Designing a nanobody against a cytidylate kinase-like protein

Target, a cytidylate kinase-like family protein from the Nitrospinae/Tectomicrobia group: MPIKEDASMAVITVSRQYGTGGIHIGRGIAEKLGYRFMYLDELTAACRKHGLEINLEHIEGRPPKIVERLFGLNRDKVRNTIQEVMKEAARAGDVVICGWGGQVLLKDHPGALHLRIVGSDESRTRHIMNSAGLPYAQANEIVEKTSRDQSLFSHFFFNVDFSDPKLYHTALNIDQTSREEIVETAAFMLEEIRQETAADG

Starting nanobody, numbered sequentially along its chain: EVKLVESGGGLVQPGGSLRLSCAASGFTFRIMGGGWYRQTPGKQRDLVADIYDGFPTNYGDSVKGRFTISRDNTKNTVYLQMNSLKPEDTAVYYCARIAKVGDGWVEYWGQGTQVTVSS

Here is the predicted structure of the unmutated complex.
């Protein structure tokens, strides 16, 4: 059986600001590429196979105080199990992984493309208004508070600030780039990484 | 507009009972349950009890066996039955509800209701 180089195993990680629709964009990227899509349900199921009986939906992006209370916290066990799951998926390749710090946990995977989906406060607030059926002022308060909570989440689990641009190959701004253009850009960047790896080999 | 309406607080003698209610309205998205917290002046809010989808009910150590949390999803309401009340249970009690809004989580808090346990 031929040995594949790690650089030929395609992985895209997607991080997003709250309110950008970034998870839907990640699903669109997976659909375009014919890749497997992994987010909360898929990650939770895989974690169960590794003996972690936690629904990741219930803790992602929540303040550390709530996470600690709900689980009697073993932060390191949760993070390490998720990393193991992500590394398994990365070895199988051809996967888009959304959330849970894939940009940190797979930072050393040579074939990975790390993306962040961002948007202005106005665009993110407008998105939450429409998706949740809320007045602007209430949606804006939610966007602000949830963004602070997600920052606490990222520091608690990963000891980084997910807004740090050095964690990503690129950030894509929904104000200026359509969902379709973001999907096309991701596909192009991944192909460039694969071509550079093949030329070296 | 999302609104939490807390009720059932008041003054009660030691050994008495109260039932707190927290009704949520104005939500167009999934609510995962809720909890009750209490705060005395100069201290942080402490967990009293919570009940969330997919988790066992949870109680603070000082209220186990005396308080019972429950929910009625058809009324979108969480209840706290407080029995065998003690002076140390005197506090402002806050309802918190957790909802998924978009692809994130949002915590909503009520305004608080005073519970006073004294002769």
């Amino acid at each position: 059986m031929p040995i594949k180089e790690d650089a030929s195993m395609a992985v895209i990680t997607v991080s997003r600001q709250y309110g950008t629709g970034g998870i839907h964009i990640g699903r669109g990227i997976a659909e375009k590429l014919g890749y497997r899509f992994m987010y909360l349900d898929e990650l939770t199921a895989a974690c169960r196979k590794h003996g972690l009986e936690i629904n990741l939906e219930h803790i992602e992006g929540r303040p550390p105080k709530i996470v600690e209370r709900l689980f009697g916290l073993n932060r390191d066990k949760v993070r390490n199990t998720i990393q193991e799951v992500m590394k398994e998926a990365a070895r199988a390749g051809d996967v888009v992984i959304c959330g849970w710090g894939g940009q940190v946990l797979l930072k050393d995977h040579p074939g990975a493309l790390h993306l962040r989906i961002v948007g202005s406060d106005e665009s993110r607030t407008r998105h939450i208004m429409n998706s949740a059926g809320l007045p602007y002022a209430q949606a804006n308060e939610i966007v602000e508070k949830t963004s602070r909570d997600q920052s606490l989440f990222s520091h608690f689990f990963f000891n980084v600030d997910f807004s740090d641009p050095k964690l990503y190959h690129t950030a894509l701004n929904i104000d200026q780039t359509s969902r379709e253009e973001i999907v096309e850009t991701a596909a192009f960047m991944l192909e460039e990484i694969r071509q550079e790896t093949a030329a070296d080999g | 507009e999302v609104k939490l309406v807390e009720s059932g607080g008041g003054l009660v003698q030691p050994g008495g009972s109260l039932r707190l209610s927290c009704a949520a309205s104005g939500f167009t998205f999934r609510i995962m349950g809720g909890g009750w917290y209490r705060q005395t002046p100069g201290k942080q809010r402490d967990l009293v009890a919570d009940i969330y989808d997919g988790f066992p009910t949870n109680y603070g150590d000082s209220v186990k066996g005396r308080f019972t949390i429950s929910r009625d999803n058809t009324k979108n309401t969480v209840y706290l039955q407080m029995n065998s009340l003690k002076p140390e249970d005197t506090a402002v009690y806050y309802c918190a509800r957790i909802a998924k809004v978009g692809d994130g989580w949002v915590e909503y808090w009520g305004q608080g209701t005073q519970v006073t346990v004294s002769s």

All structures and outcomes here come from computer predictions, and none has been confirmed by experiment.

1. What does changing the binder's glutamate 107 to leucine do? Prediction: The mutant is expected to be a weaker binder than its parent, the starting nanobody. Glu107, in the CDR3 loop, only grazes target Ile66 and Lys145. Its charge may suit that lysine, but the mutant cannot be placed reliably on the target, so the cause is uncertain.

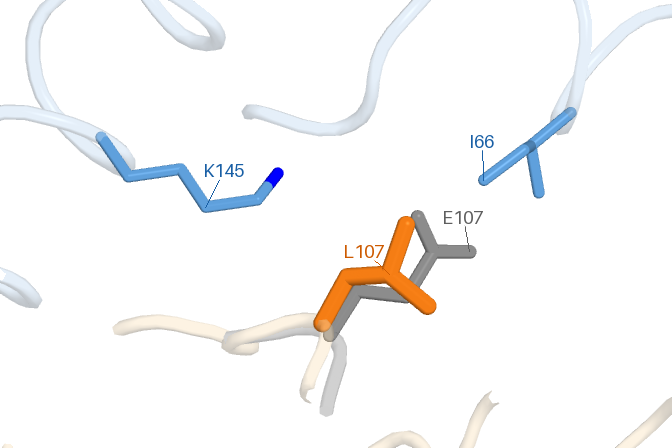
Glutamate 107 to leucine near target Ile66 and Lys145, with the old side chain gray, the new one orange and target residues blue. Here and below, any dashes link polar atoms that lie close in one sampled model; a bond that most other predictions lack is treated as absent in the text.

2. How about tyrosine 52 to leucine, in CDR2? Prediction: A much stronger binder is expected, and this mutant becomes the parent. Tyr52 has no consistent contact, while Leu52 brushes target Arg62 and Arg69. The nanobody shifts, bringing its Met32, Asp53 and Phe55 against target Glu57, His58 and Ile66, respectively. Binder Phe55 leaves target Phe71, and binder Asp103 loses a backbone hydrogen bond to target Arg16. Since leucine itself touches so little, removing the ring probably helps by letting its neighbors settle.

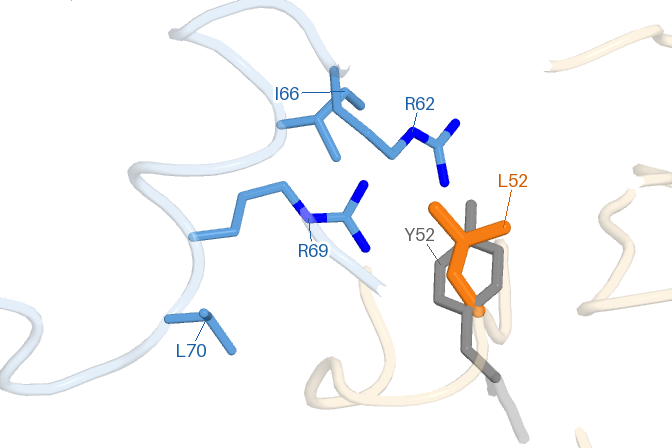
Tyrosine 52 to leucine, with target Arg62, Ile66, Arg69 and Leu70.

3. Next door, what comes of changing aspartate 53 to glutamate? Prediction: Binding is expected to stay about the same, and the parent is kept. Either acid rests against target His58, so the extra length appears to add little. Binder Met32 loses contact with target Glu57, and binder Phe55 with target Val67, at no evident cost.

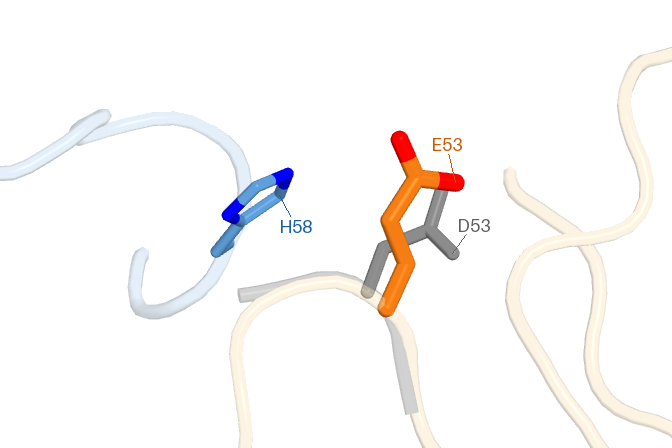
Aspartate 53 to glutamate beside target His58.

4. Does glycine 54 to alanine, also in CDR2, make a difference? Prediction: The mutant is expected to bind about as well as the parent, which stays. Glycine skims target His58 and Leu70, whereas alanine's methyl group lies against His58. Binder Trp105 gains a backbone hydrogen bond to target Thr146, but binder Phe55 leaves target His58 and Val67, so gains and losses may cancel.

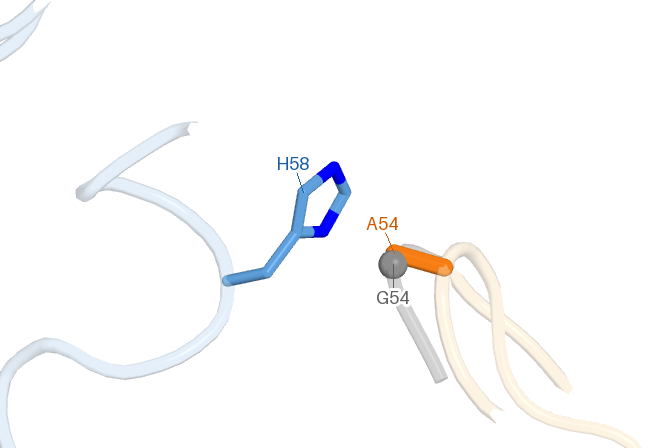
Glycine 54 to alanine beside target His58.

5. What follows from changing aspartate 50 to tryptophan in CDR2? Prediction: This is expected to be a far weaker binder. Asp50 forms a salt bridge with target Arg69, which a bulky, neutral ring cannot reproduce. Losing that charge pair is a plausible cause, although no dependable model of the mutant complex emerges.

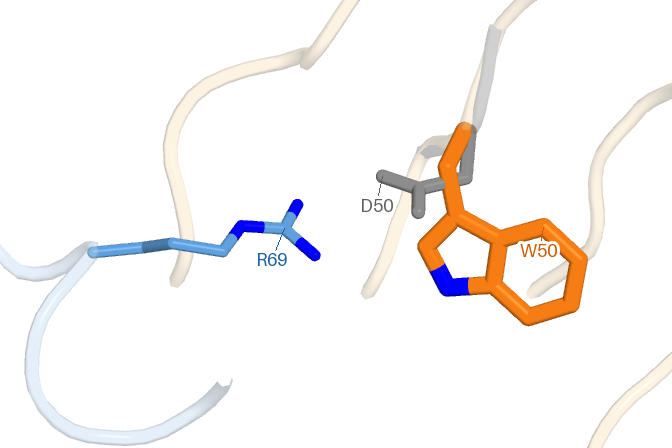
Aspartate 50 to tryptophan near target Arg69, with the mutant overlaid on the parent's pose.

6. How does phenylalanine 55 to valine fare in the same loop? Prediction: Weaker binding is expected. The parent's ring lies against target His58, Ile59, Ile66, Val67 and Leu70, a largely hydrophobic patch. Valine is hydrophobic too, but it keeps no consistent contact, presumably because it is too short to span this surface.

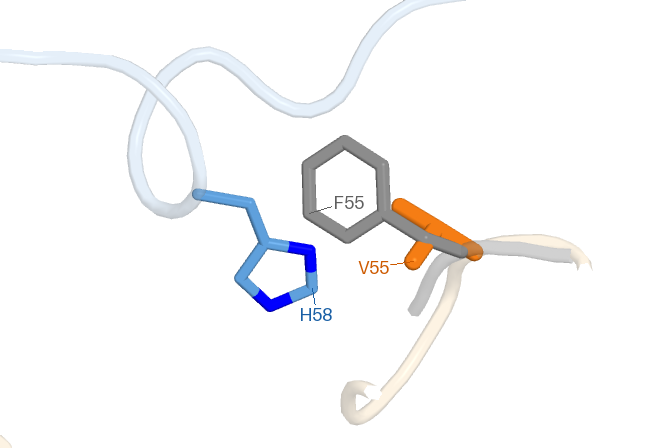
Phenylalanine 55 to valine near target His58, with the parent overlaid on the mutant's pose.

7. What happens on changing the binder's leucine 52 to phenylalanine? Prediction: The mutant is expected to bind much more weakly. Leucine lightly touches target Arg62 and Arg69, and phenylalanine only Arg69. Despite new contacts elsewhere, binder Met32, Asp53 and Phe55 lose the packing that arrived with leucine. With tyrosine also faring poorly, an aromatic ring here seems to hinder the fit of nearby residues.

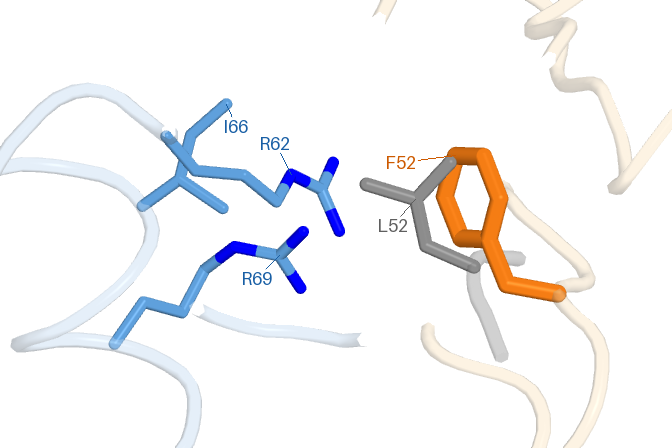
Leucine 52 to phenylalanine, with target Arg62, Ile66 and Arg69.

8. In CDR3, what is the effect of tryptophan 105 to tyrosine? Prediction: A far weaker binder is expected. Trp105 presses against target His58 and Arg62 and hydrogen bonds to the backbone of Glu60. Tyrosine instead meets target Glu57 and Arg62 and bonds to the Glu57 backbone, while binder Val101 comes away from target Ser131 and Ala132. The larger ring may be needed to hold the loop in place.

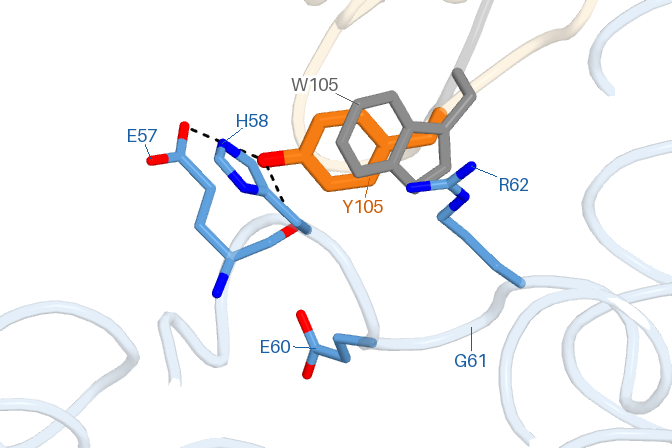
Tryptophan 105 to tyrosine among target Glu57, His58, Glu60 and Arg62.

9. What about glycine 104 to isoleucine, one residue earlier? Prediction: Binding is expected to weaken sharply. Glycine makes only faint contact with target Tyr18 and Thr146. Isoleucine packs against Tyr18, but the nanobody moves, separating its Met32, Asp53 and Phe55 from target Glu57, His58 and Ile66. New contacts, including binder Phe29 with target Ala132 and Leu134, apparently fail to compensate.

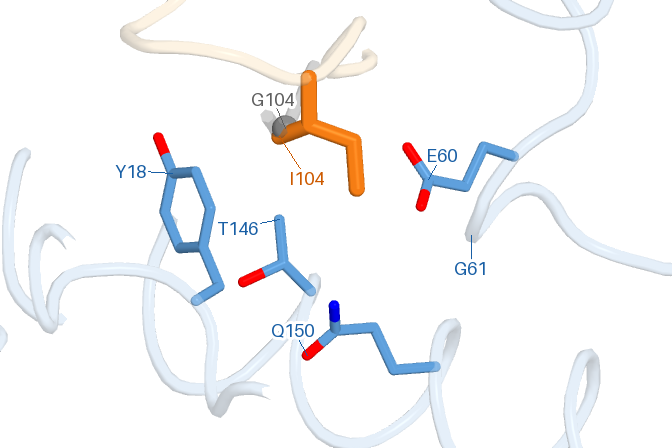
Glycine 104 to isoleucine, with target Tyr18, Glu60, Thr146 and Gln150.

10. How does the binder respond to tryptophan 105 to lysine? Prediction: It is expected to be a much weaker binder, and its position on the target is uncertain. A flexible, charged chain probably cannot stand in for the broad ring against target His58 and Arg62, and the arginine may repel it.

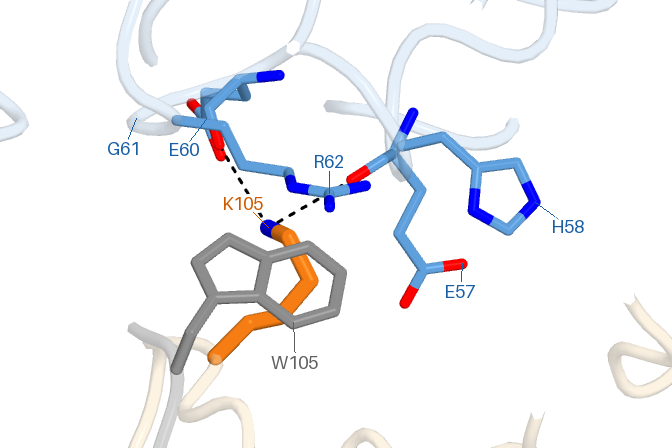
Tryptophan 105 to lysine among target Glu57, His58, Glu60 and Arg62.

11. Back in CDR2, what does phenylalanine 55 to proline bring? Prediction: The replacement is expected to give a weaker binder. Proline scarcely reaches target His58 and misses the rest of the patch that the ring covers. Nearby contacts rearrange, with binder Asn58 trading target Arg69 for Leu70. As with valine, lost hydrophobic coverage is the likely cost.

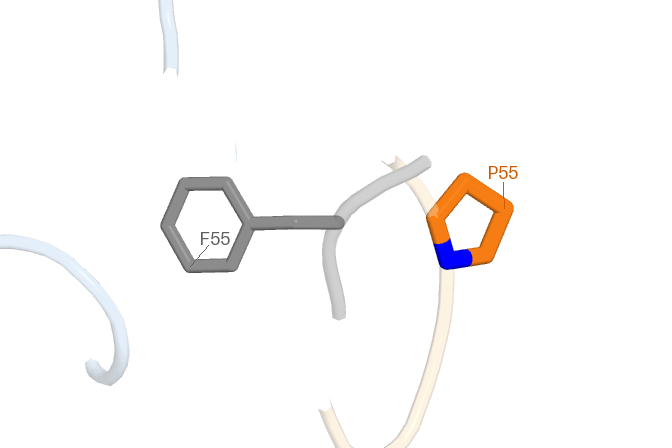
Phenylalanine 55 to proline, with the parent overlaid on the mutant's pose and no target residue near enough to draw.

12. And phenylalanine 55 to glutamine? Prediction: Much weaker binding is expected. Glutamine hydrogen bonds to target His58 and contacts both it and Phe71, but the nanobody shifts and its Asp50 loses the salt bridge to target Arg69. A new hydrogen bond seems a poor exchange for a ring on a greasy patch.

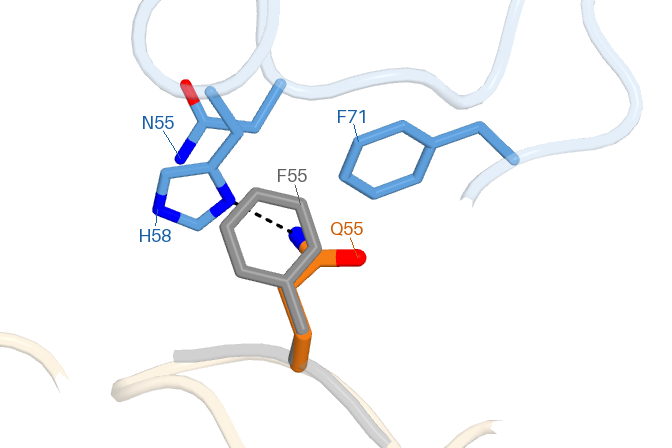
Phenylalanine 55 to glutamine near target Asn55, His58 and Phe71, with the parent overlaid on the mutant's pose.

13. At the end of CDR3, what results from tyrosine 108 to leucine? Prediction: Little change in binding is expected, and the parent is retained. Tyrosine hydrogen bonds to the backbone of target Ala132 and leans on Leu134, while leucine merely brushes Gln138. Contacts gained by binder Phe29 with target Ala132, and binder Trp105 with target Thr146, may offset the losses.

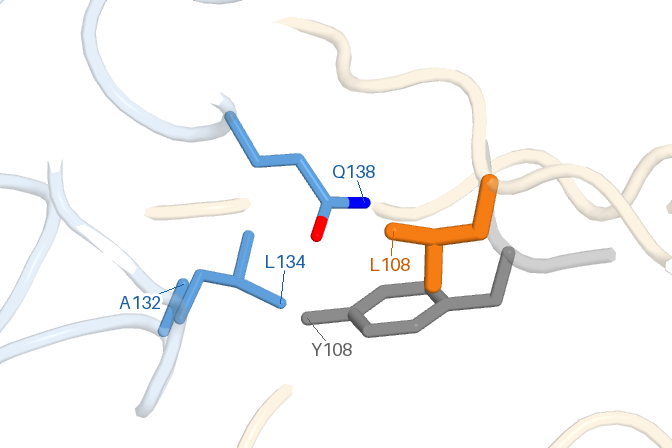
Tyrosine 108 to leucine, with target Ala132, Leu134 and Gln138.

14. What does glycine 104 to glutamate do in that loop? Prediction: The mutant is expected to be a stronger binder and becomes the parent. Where glycine hardly touches, glutamate forms a salt bridge with target Arg16, hydrogen bonds to the Gly19 backbone and packs against Tyr18 and Ile128. Binder Asp103 gives up target Arg16 for a salt bridge with Arg27 and contact with Tyr39. Unlike isoleucine, glutamate brings a charge that complements this site, and pairing each acid with its own arginine probably explains the gain.

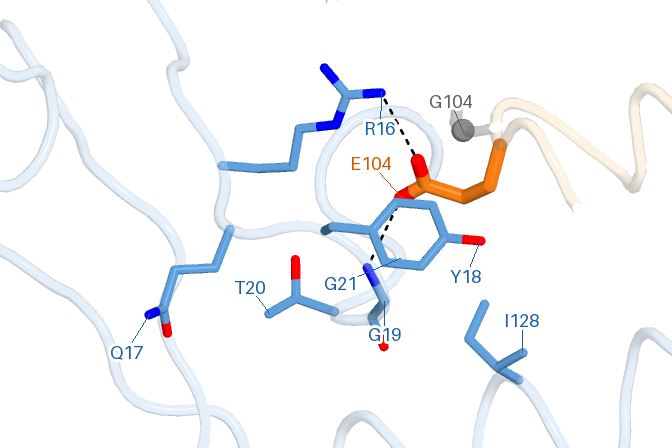
Glycine 104 to glutamate among target Arg16, Tyr18, Gly19 and Ile128.

15. On this parent, how does glycine 54 to leucine turn out? Prediction: A much weaker binder is expected. Leucine packs against target His58, which glycine only skims. Farther away, binder Val101 loses target Ala132, and binder Glu107 meets target Lys145 but also nears the like-charged Asp149. Added bulk in CDR2 may thus disturb the fit of CDR3.

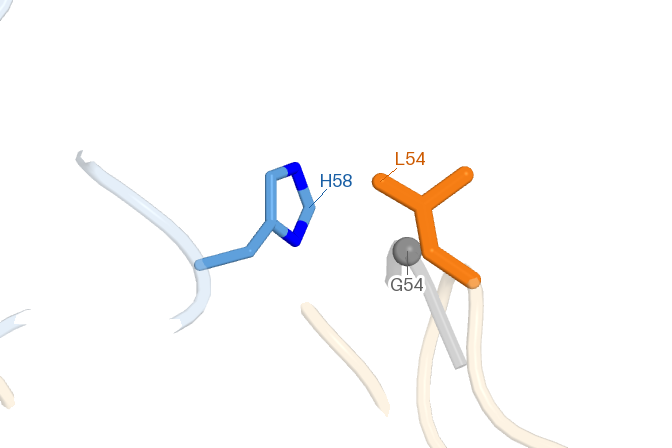
Glycine 54 to leucine beside target His58.

16. What of glycine 54 to isoleucine? Prediction: This mutant is expected to bind more weakly than the parent. Isoleucine turns glycine's light touches on target His58 and Leu70 into packing, but binder Phe55 loses His58 and binder Val101 again loses target Ala132. The new side chain may compete with its neighbor for space.

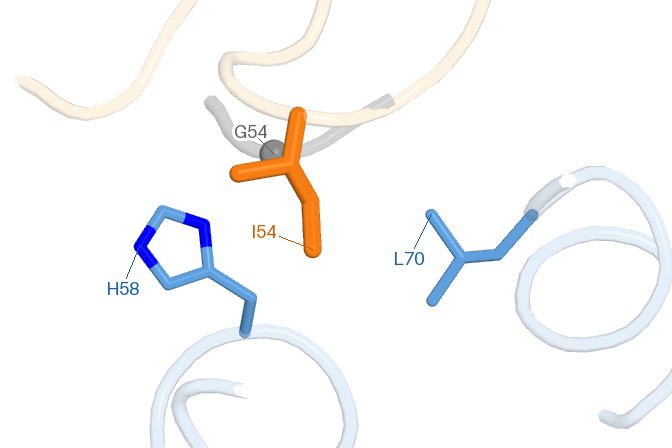
Glycine 54 to isoleucine, with target His58 and Leu70.

17. How does glycine 54 to threonine compare with the parent? Prediction: It is expected to be a far weaker binder. Threonine adds packing and a hydrogen bond with target His58, while binder Asp103 loses target Tyr39. These contacts do not explain so large a drop, though the result fits a position that tolerates little beyond alanine.

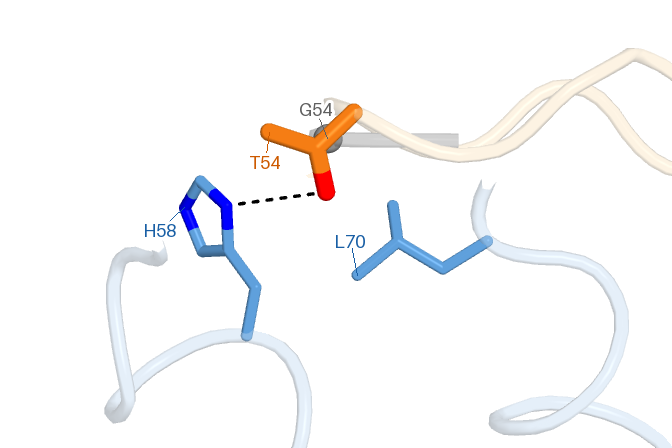
Glycine 54 to threonine, with target His58 and Leu70.

18. In CDR3, what happens with glutamate 104 to tryptophan? Prediction: Binding is expected to be much weaker. The ring touches a broad surface, including target Arg16, Tyr18, Glu60 and Gln150, but forfeits the Arg16 salt bridge and the Gly19 hydrogen bond. The nanobody shifts, and its Asp103 loses the bridge to target Arg27. Matching charge appears to matter more here than covering area.

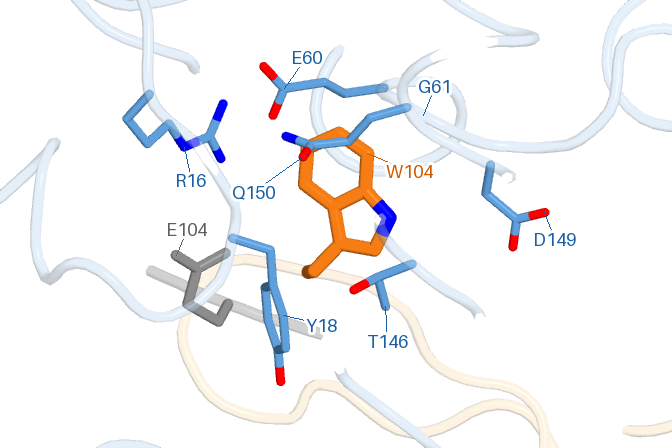
Glutamate 104 to tryptophan among target Arg16, Tyr18, Glu60, Thr146 and Gln150.

The best design carries tyrosine 52 to leucine and glycine 104 to glutamate. Its interface is modelled with confidence, and it is expected to be a much stronger binder than the starting nanobody.

Final sequence: EVKLVESGGGLVQPGGSLRLSCAASGFTFRIMGGGWYRQTPGKQRDLVADILDGFPTNYGDSVKGRFTISRDNTKNTVYLQMNSLKPEDTAVYYCARIAKVGDEWVEYWGQGTQVTVSS

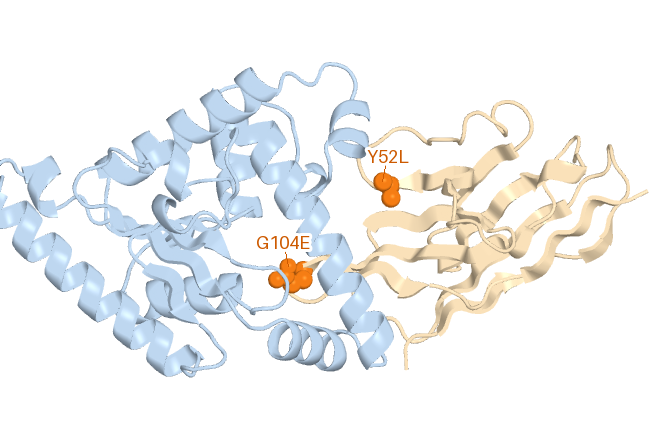
The final complex, with the target pale blue, the binder pale orange and the side chains that differ from the start as orange spheres.

In the binder's CDR2, the predictions favor phenylalanine at 55 to cover target His58, Ile66 and Leu70, and aspartate at 50 to pair with target Arg69. Nearby positions seem to work best by leaving room, with leucine at 52 and glycine or alanine at 54. In CDR3, they favor acids at 103 and 104 facing target Arg27 and Arg16, tryptophan at 105 beside target Glu57, and glutamate over leucine at 107.

The final model also pairs binder Arg30 and Lys100 with target Glu57 and sets binder Phe29, Val101 and Val106 against target Ala132, though no replacement tests these. Binder positions 53 and 108 look more forgiving, accepting glutamate and leucine, respectively. The predictions argue against aromatic rings at 52, anything larger than alanine at 54, small or polar residues at 55, bulky hydrophobic residues at 50 and 104, and tyrosine or lysine at 105.